An aspartate stands among the greasy side chains of a helical surface on this target, a SprT-like domain-containing protein from Candidatus Woesearchaeota. Facing it is a two-helix minibinder of 68 residues. All structures and binding changes here are computed predictions, and none has been confirmed by measurement.

Target: MHNLTEIKNKLIEESFPELKYEKILVGYKKKFKNALFEYERPGKKKYFIKINELMKNAPLQAIEAGLAHEMAHIIREIKKGFFSSCFEGFLYKFSDRYKIVDERDADLAIVLRGYGKHLLELYKYREKLGLPLYEDNGLSASEIKKILSLS

Starting binder: MFTKKQREAVRQIAKKNLREFKKVLGTIADIIRAIFGGNSDILIKIFRRLLEILYEKRYKDIIKFIEK

Folding the sequences together gives this model.
Amino acid sequence: MHNLTEIKNKLIEESFPELKYEKILVGYKKKFKNALFEYERPGKKKYFIKINELMKNAPLQAIEAGLAHEMAHIIREIKKGFFSSCFEGFLYKFSDRYKIVDERDADLAIVLRGYGKHLLELYKYREKLGLPLYEDNGLSASEIKKILSLS
Amino acid sequence: MFTKKQREAVRQIAKKNLREFKKVLGTIADIIRAIFGGNSDILIKIFRRLLEILYEKRYKDIIKFIEK
Repeated sequence: MHNLTEIKNKLIEESFPELKYEKILVGYKKKFKNALFEYERPGKKKYFIKINELMKNAPLQAIEAGLAHEMAHIIREIKKGFFSSCFEGFLYKFSDRYKIVDERDADLAIVLRGYGKHLLELYKYREKLGLPLYEDNGLSASEIKKILSLS
Repeated sequence: MFTKKQREAVRQIAKKNLREFKKVLGTIADIIRAIFGGNSDILIKIFRRLLEILYEKRYKDIIKFIEK
């Protein structure tokens, strides 16, 4: 059984220390239709990372990859000024190309922090589910393996 | 610590992201014109410049990280 709060705390302590002053909650949710992970910002310095219930039987490393990916997004969000945040949020909503670039940047950030193999485990689990939740998931498995020197 | 092969892979992926981001700037011109009208060229130029600076900084930060 995965203790989501313990996993989140360990990720922040070991790999995402920029988030130590943010209130970050994690929990499973049913009402996803196009994602396994997402975050929302219910208040100032507060974030909730939602995990699709489809992930409840996932390997630990797959859960760690999804949490790390959302943490990379949150780190970039807390570093933005108000004007930049609004404009980039607008781009994310109205440009599919920007959305893809933003997701690729988040994946690259976590691969550089040591979560490349975890991300590959998430991809394997996603294949088991038979669901391409997005047409592009950021970095390809081939790109991740190239950074890890696995191919 | 990254090997030379790993650093080169990261550089190529980061450069690909920067090239794809430059394509985004064309779509932003269309979006800004749809909202603000046909006389938005100065606004489009300002936003393009701001985004270029942001993504060049991200690219430089990635390169700095892998060169440590």

The aspartate is D105. Like every residue here numbered above 68, it belongs to the target, and lower numbers belong to the binder. Each candidate is built on the reference, the best design so far, and compared with it.

## Candidate 1

Problem: Is the F47L variant predicted to bind the target less well than the starting design?

Solution: No, comparable binding is predicted. On the binder's second helix, leucine rests against target F87 as phenylalanine did, so this contact seems not to need a ring. The reference keeps F47.

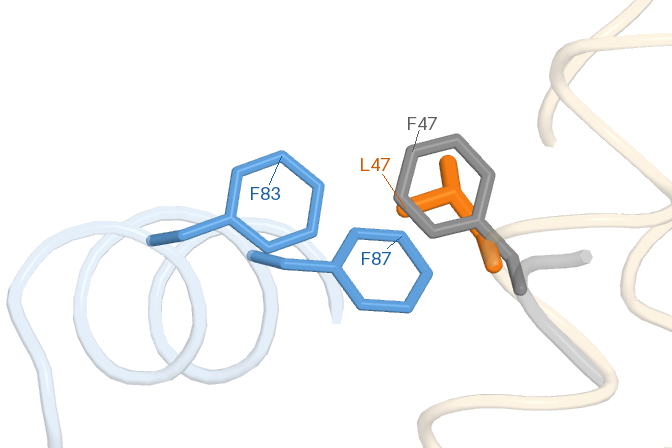
F47L beside target F83 and F87, with the old side chain gray, the new one orange and target residues blue. These views use one predicted model apiece and draw its polar contacts as dashes; the text goes by what most predictions agree on, which may be fewer bonds.

## Candidate 2

Problem: Can a variant with N17Q and I28M be expected to out-bind the reference?

Solution: Yes, it is predicted to. Both positions lie on the first helix. The longer Q17 keeps asparagine's hydrogen bonds to target R104 and D105 and also reaches the backbone of V101. Where I28 met only L91, flexible M28 spreads across F90, L91, F94 and S95. Either change could account for the gain, and both enter the reference.

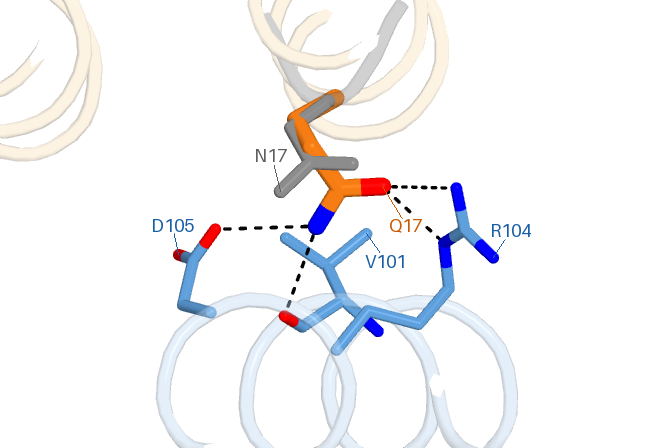
N17Q with target V101, R104 and D105.

## Candidate 3

Problem: Do K16A and L50Y render the binder less effective?

Solution: No, it is predicted to be about equally effective. A16 gives up a salt bridge to target E143 but also removes a positive charge near R104. On the second helix, Y50 trades leucine's contact with F87 for one with S84 and a hydrogen bond to E88. Gains and losses may cancel, and neither change is kept.

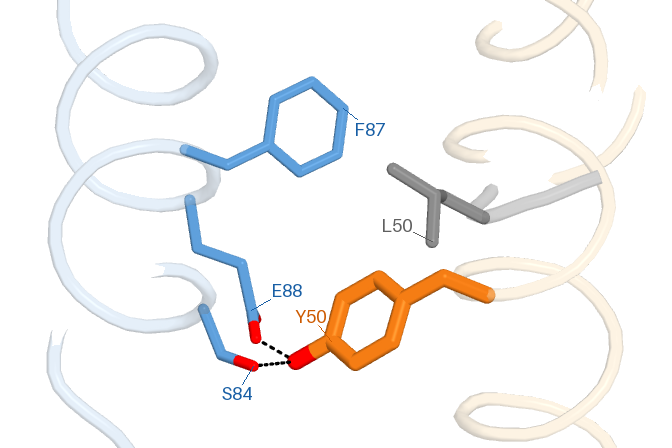
L50Y with target S84, F87 and E88.

## Candidate 4

Problem: What is the predicted effect of F21M on binding?

Solution: Positive. In the middle of the first helix, methionine touches target Y98 and V101, just as phenylalanine did. A flexible chain may fit there more comfortably than a rigid ring, though the contacts alone do not explain the gain. M21 joins the reference.

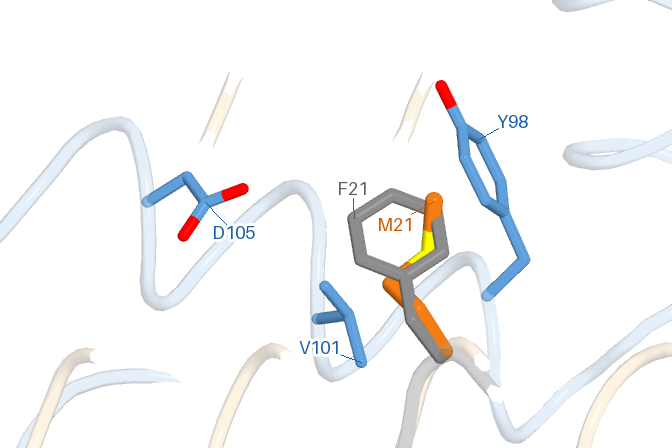
F21M with target Y98, V101 and D105.

## Candidate 5

Problem: Is the E20M variant expected to bind less well than the reference?

Solution: Yes, weaker binding is predicted. The glutamate forms a salt bridge with target R97, whereas methionine lies against I100, V101 and R104. Binder Q17 also loses its hydrogen bond to the V101 backbone. The added nonpolar contact apparently cannot repay these polar losses, so E20 stays.

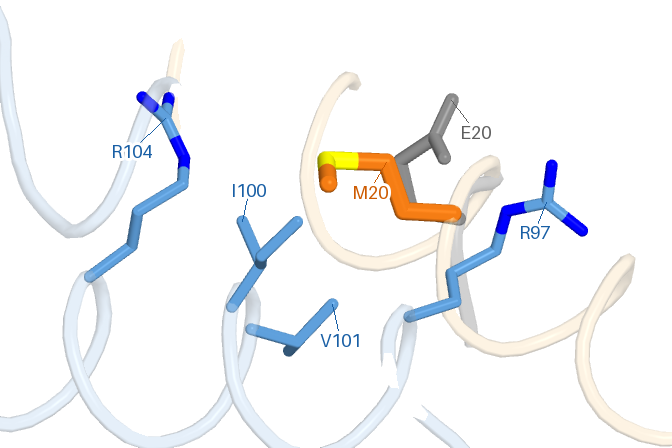
E20M with target R97, I100, V101 and R104.

## Candidate 6

Problem: Can a variant with E20K and L51Y be expected to out-bind the reference?

Solution: No, it is predicted to fall short. K20 forfeits the bridge to target R97 and brings a positive charge close to R104. On the second helix, L51 only grazed F87 and L91, while Y51 meets F87 and hydrogen-bonds to S84 and E88. The charge reversal is a plausible cause, but the pairing hides each change's share. Both are dropped.

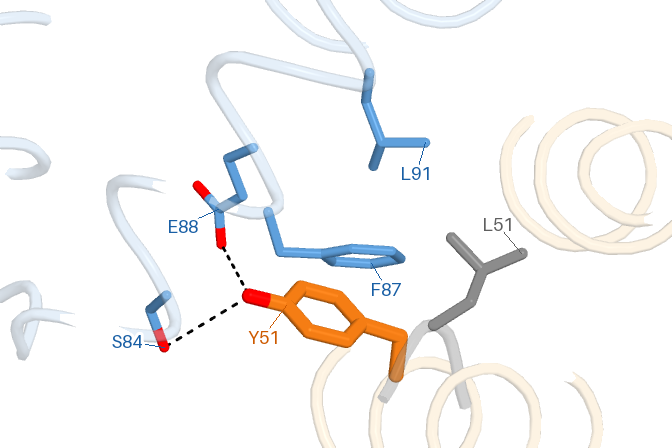
L51Y with target S84, F87, E88 and L91.

## Candidate 7

Problem: Does F2P render the binder less effective?

Solution: Yes, less effective in the prediction. F2, in the loop at the binder's N-terminus, leans on target L112, and proline makes no lasting contact. Covering that leucine probably matters even from the end of the chain, and F2 remains.

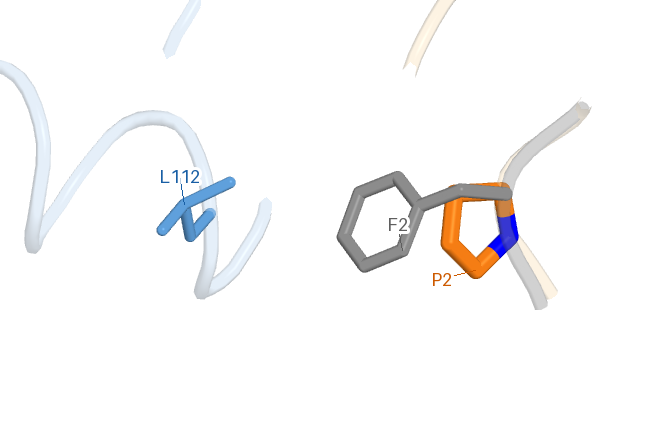
F2P with target L112.

## Candidate 8

Problem: What is the computed effect of L50Q on binding?

Solution: Neutral. Glutamine sits against target F87 as leucine does. Together with the tie in Candidate 3, this suggests that position 50 tolerates polar side chains. The reference retains L50.

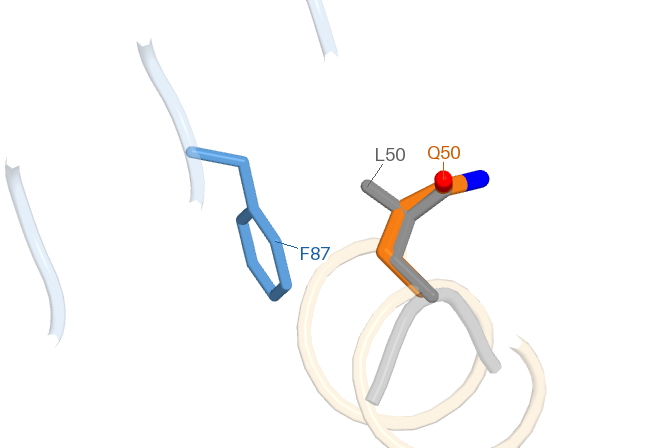
L50Q with target F87.

## Candidate 9

Problem: Is the I62E variant predicted to bind less well than the reference?

Solution: Yes, much weaker binding is predicted. I62, late in the second helix, packs against target L108, which glutamate hardly reaches. Distant contacts also go, those of binder M28 with S95 and I35 with F90. A charge is probably costly on this nonpolar patch, and the change is discarded.

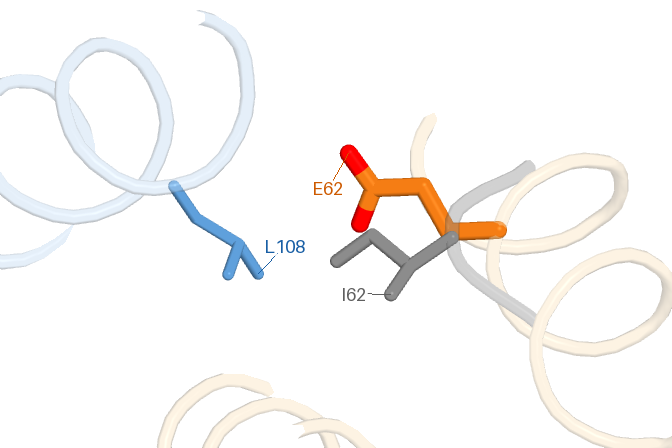
I62E with target L108.

## Candidate 10

Problem: Can the R58Q variant be expected to out-bind the reference?

Solution: No, its predicted binding falls short. From the second helix, R58 forms salt bridges with target E88, D102 and D105 and a hydrogen bond with Y98. Glutamine manages only a hydrogen bond to D105. This acidic cluster appears to reward a long, positive side chain despite the nearby R76, so R58 stays.

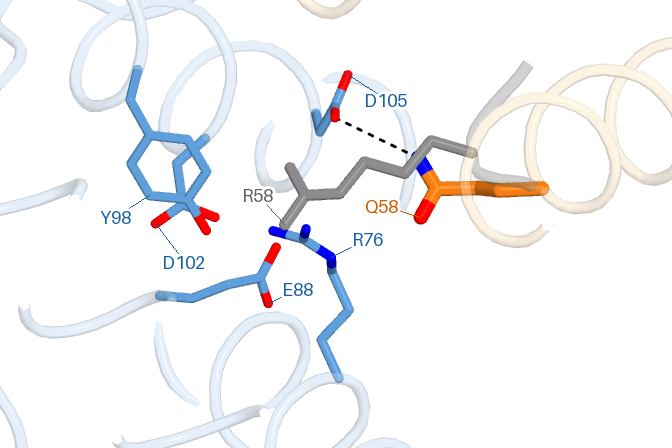
R58Q with target R76, E88, Y98, D102 and D105.

## Candidate 11

Problem: Does F47Y render the binder less effective?

Solution: Yes, it is modelled as less effective. In the current reference, F47 nestles against target F87, F90 and L91. Tyrosine keeps only F87, and binder M28 slips off F90 and F94. The hydroxyl may be unwelcome in a greasy spot that earlier accepted leucine. The change is set aside.

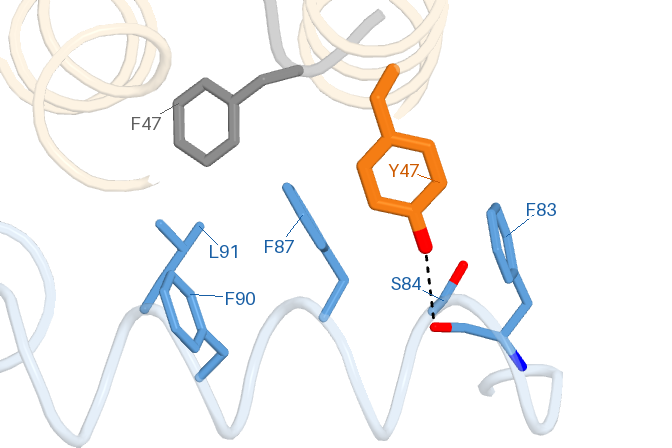
F47Y with target F83, S84, F87, F90 and L91.

## Candidate 12

Problem: What is the predicted joint effect of V10F and I31F on binding?

Solution: Strongly negative. On the first helix, F10 keeps valine's contacts with target L108, L112 and I147 and adds V111. F31 loses isoleucine's hold on F94 and only brushes F90, while binder M28 and I35 lose contacts too. Extra bulk may prevent the helix from seating, though either ring could be responsible. Neither is kept.

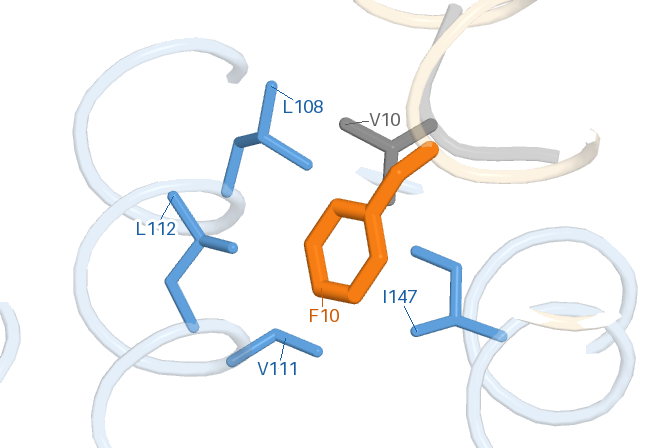
V10F with target L108, V111, L112 and I147.

## Candidate 13

Problem: Is a variant with V24R and F65L expected to bind less well than the reference?

Solution: Yes, weaker binding is predicted. V24 lies against target R97 and Y98, whereas R24 loses Y98 and sets its charge beside that of R97. Near the binder's C-terminus, L65 preserves the contact with L112 and adds A109. Repulsion is the likelier explanation, but it is not tested separately. The reference is unchanged.

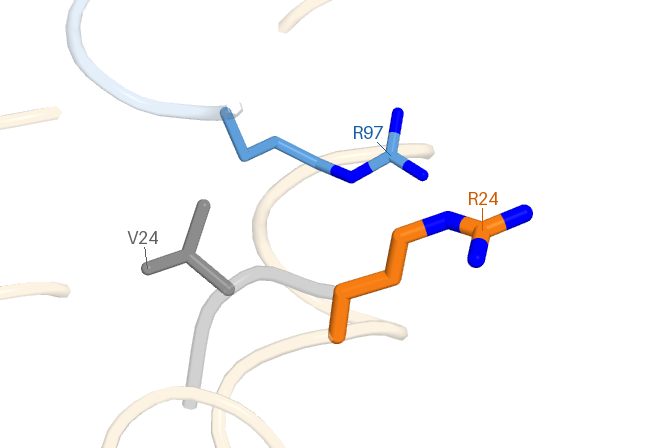
V24R with target R97, the old binder laid onto the new pose.

## Candidate 14

Problem: Can a variant with E20Q and I62H be expected to out-bind the reference?

Solution: No, it is predicted to fall far short. Q20 exchanges the salt bridge to target R97 for contact with V101. H62 still meets L108, touches A109 and hydrogen-bonds to D105, but binder M28, I31 and I35 all lose contacts. The result fits a preference for charge at 20 and a nonpolar residue at 62, without separating the two. Both changes are dropped.

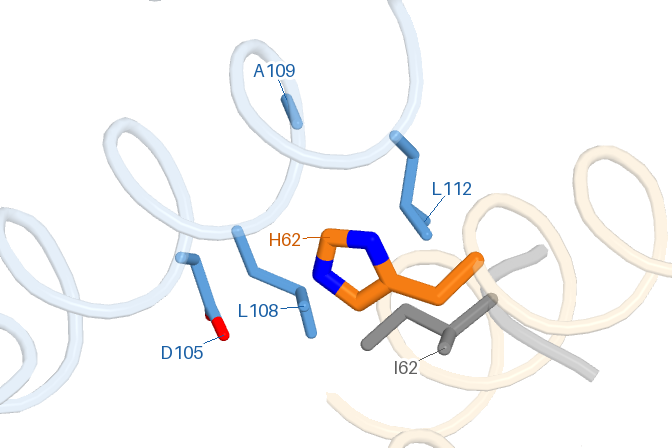
I62H with target D105, L108, A109 and L112.

## Candidate 15

Problem: Do Q6E and I13Q render the binder less effective?

Solution: Yes, far less effective by prediction. Early in the first helix, Q6 hydrogen-bonds to the backbone of target I147. Glutamate, which cannot donate such a bond, merely skims that region. Q13 keeps isoleucine's contacts with E143 and I147 and adds L139, but binder Q17 loses its bonds to V101 and R104. These lost hydrogen bonds may explain the drop, and neither change is kept.

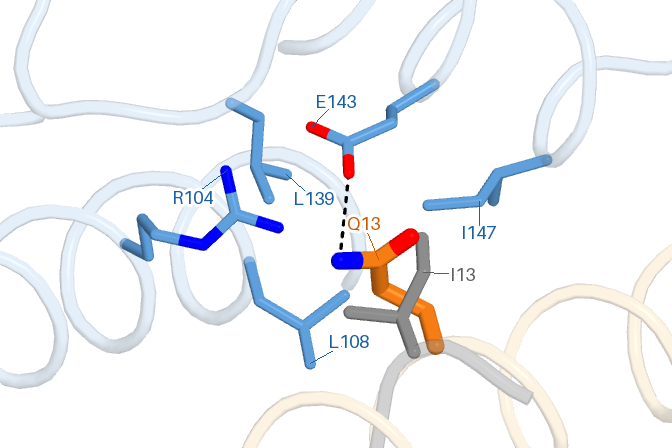
I13Q with target R104, L108, L139, E143 and I147.

## Candidate 16

Problem: What is the computed joint effect of E20Q and F47V on binding?

Solution: Negative. Q20 hydrogen-bonds to target R97 this time and touches V101, but offers no opposing charge. The small V47 reaches F87 and leaves F90 and L91. Either loss could matter, and the reference stands.

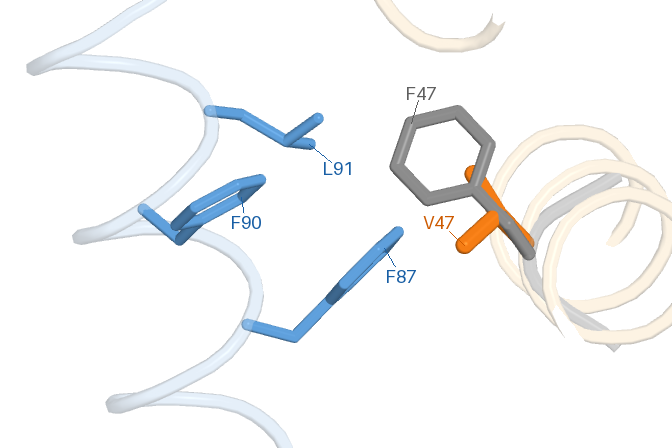
F47V with target F87, F90 and L91.

## Candidate 17

Problem: Is the I31V variant predicted to bind less well than the reference?

Solution: No, comparable binding is expected. Valine is a carbon shorter but still reaches target F94, so a compact, branched side chain seems sufficient here. With nothing gained, I31 remains.

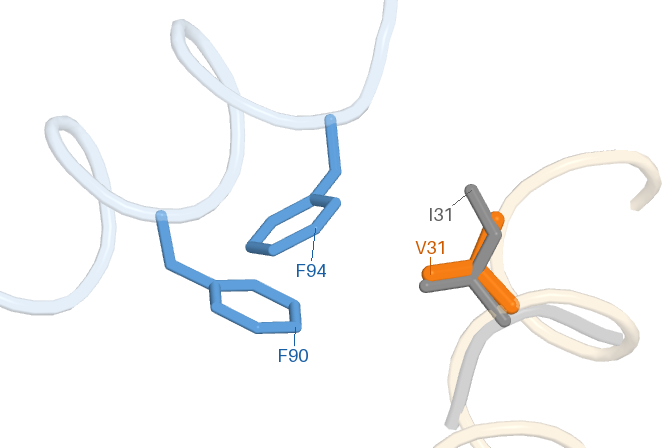
I31V with target F90 and F94.

## Candidate 18

Problem: Can the M28Y variant be expected to out-bind the reference?

Solution: No, it is predicted to fall short. Tyrosine keeps methionine's contacts with target L91, F94 and S95 and adds hydrogen bonds to the F94 and S95 backbone. However, it loses F90, and binder F47 parts from F90 and L91. The rigid ring may disrupt the packing around it, so M28 stays.

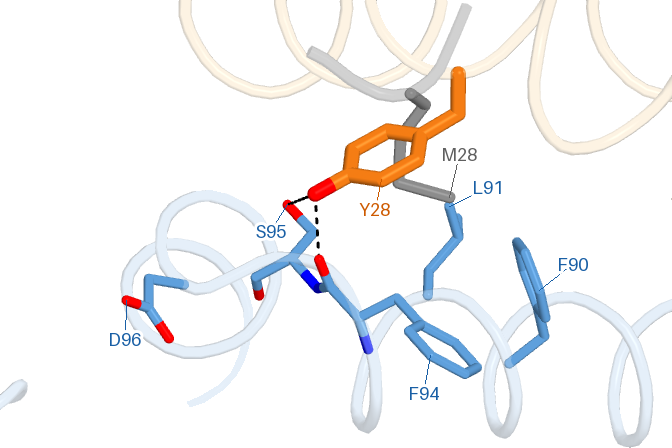
M28Y with target F90, L91, F94, S95 and D96.

## Candidate 19

Problem: Does I13Q on its own render the binder less effective?

Solution: Yes, less effective in the model. Glutamine adds target L108 and L139 to isoleucine's partners, E143 and I147, yet binder Q17 loses its bond to V101 and E20 its bridge to R97. An amide probably suits this largely nonpolar spot poorly, and I13 is retained. The larger drop in Candidate 15 suggests that Q6E carries an additional cost.

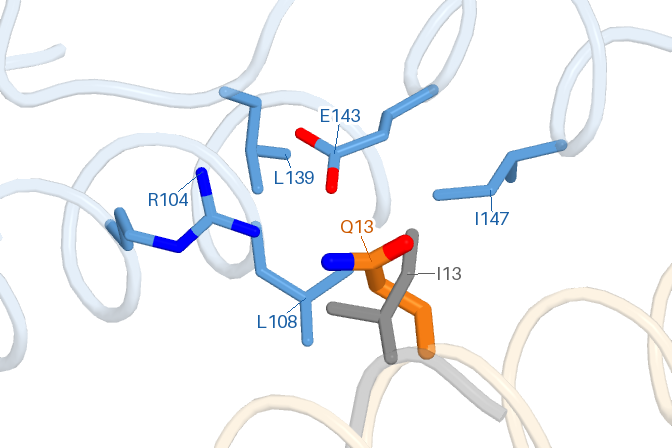
I13Q with target R104, L108, L139, E143 and I147.

## What the target wants

The best design overall is Candidate 4, which carries N17Q, F21M and I28M. It is predicted to bind far better than the starting design, and its interface is modelled with confidence.

Final binder: MFTKKQREAVRQIAKKQLREMKKVLGTMADIIRAIFGGNSDILIKIFRRLLEILYEKRYKDIIKFIEK

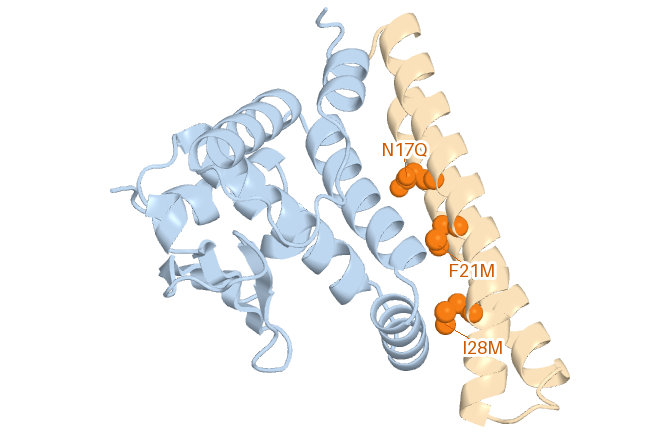
The final complex, with the target pale blue, the binder pale orange and the side chains that differ from the start as orange spheres.

The predictions favor nonpolar cover on both sides of a polar center. On one side, binder F2, V10, I13 and I62 cover the patch formed by target L108, L112 and I147, with Q6 bonding to the backbone at its edge. On the other, M28, I31 and F47 meet F87, F90, L91 and F94. Methionine is preferred to the aromatic residues tried at 21 and 28.

In the center, the predictions favor a positive R58 facing target E88, D102 and D105, and a negative E20 facing R97. Q17 links V101, R104 and D105, although its benefit is seen only together with M28. Position 50 is permissive, and valine at 31 and leucine at 47 are each tolerated in the design where they are tried.

The predictions argue against polar residues at 13 and 62, tyrosine at 28 or 47, proline at 2, and removing the charge at 20 or 58. Paired changes also cast doubt on added bulk at 10 or 31, glutamate at 6, and new positive charges beside the target's arginines. Extra contacts often come with weaker predicted binding when existing packing or salt bridges are lost.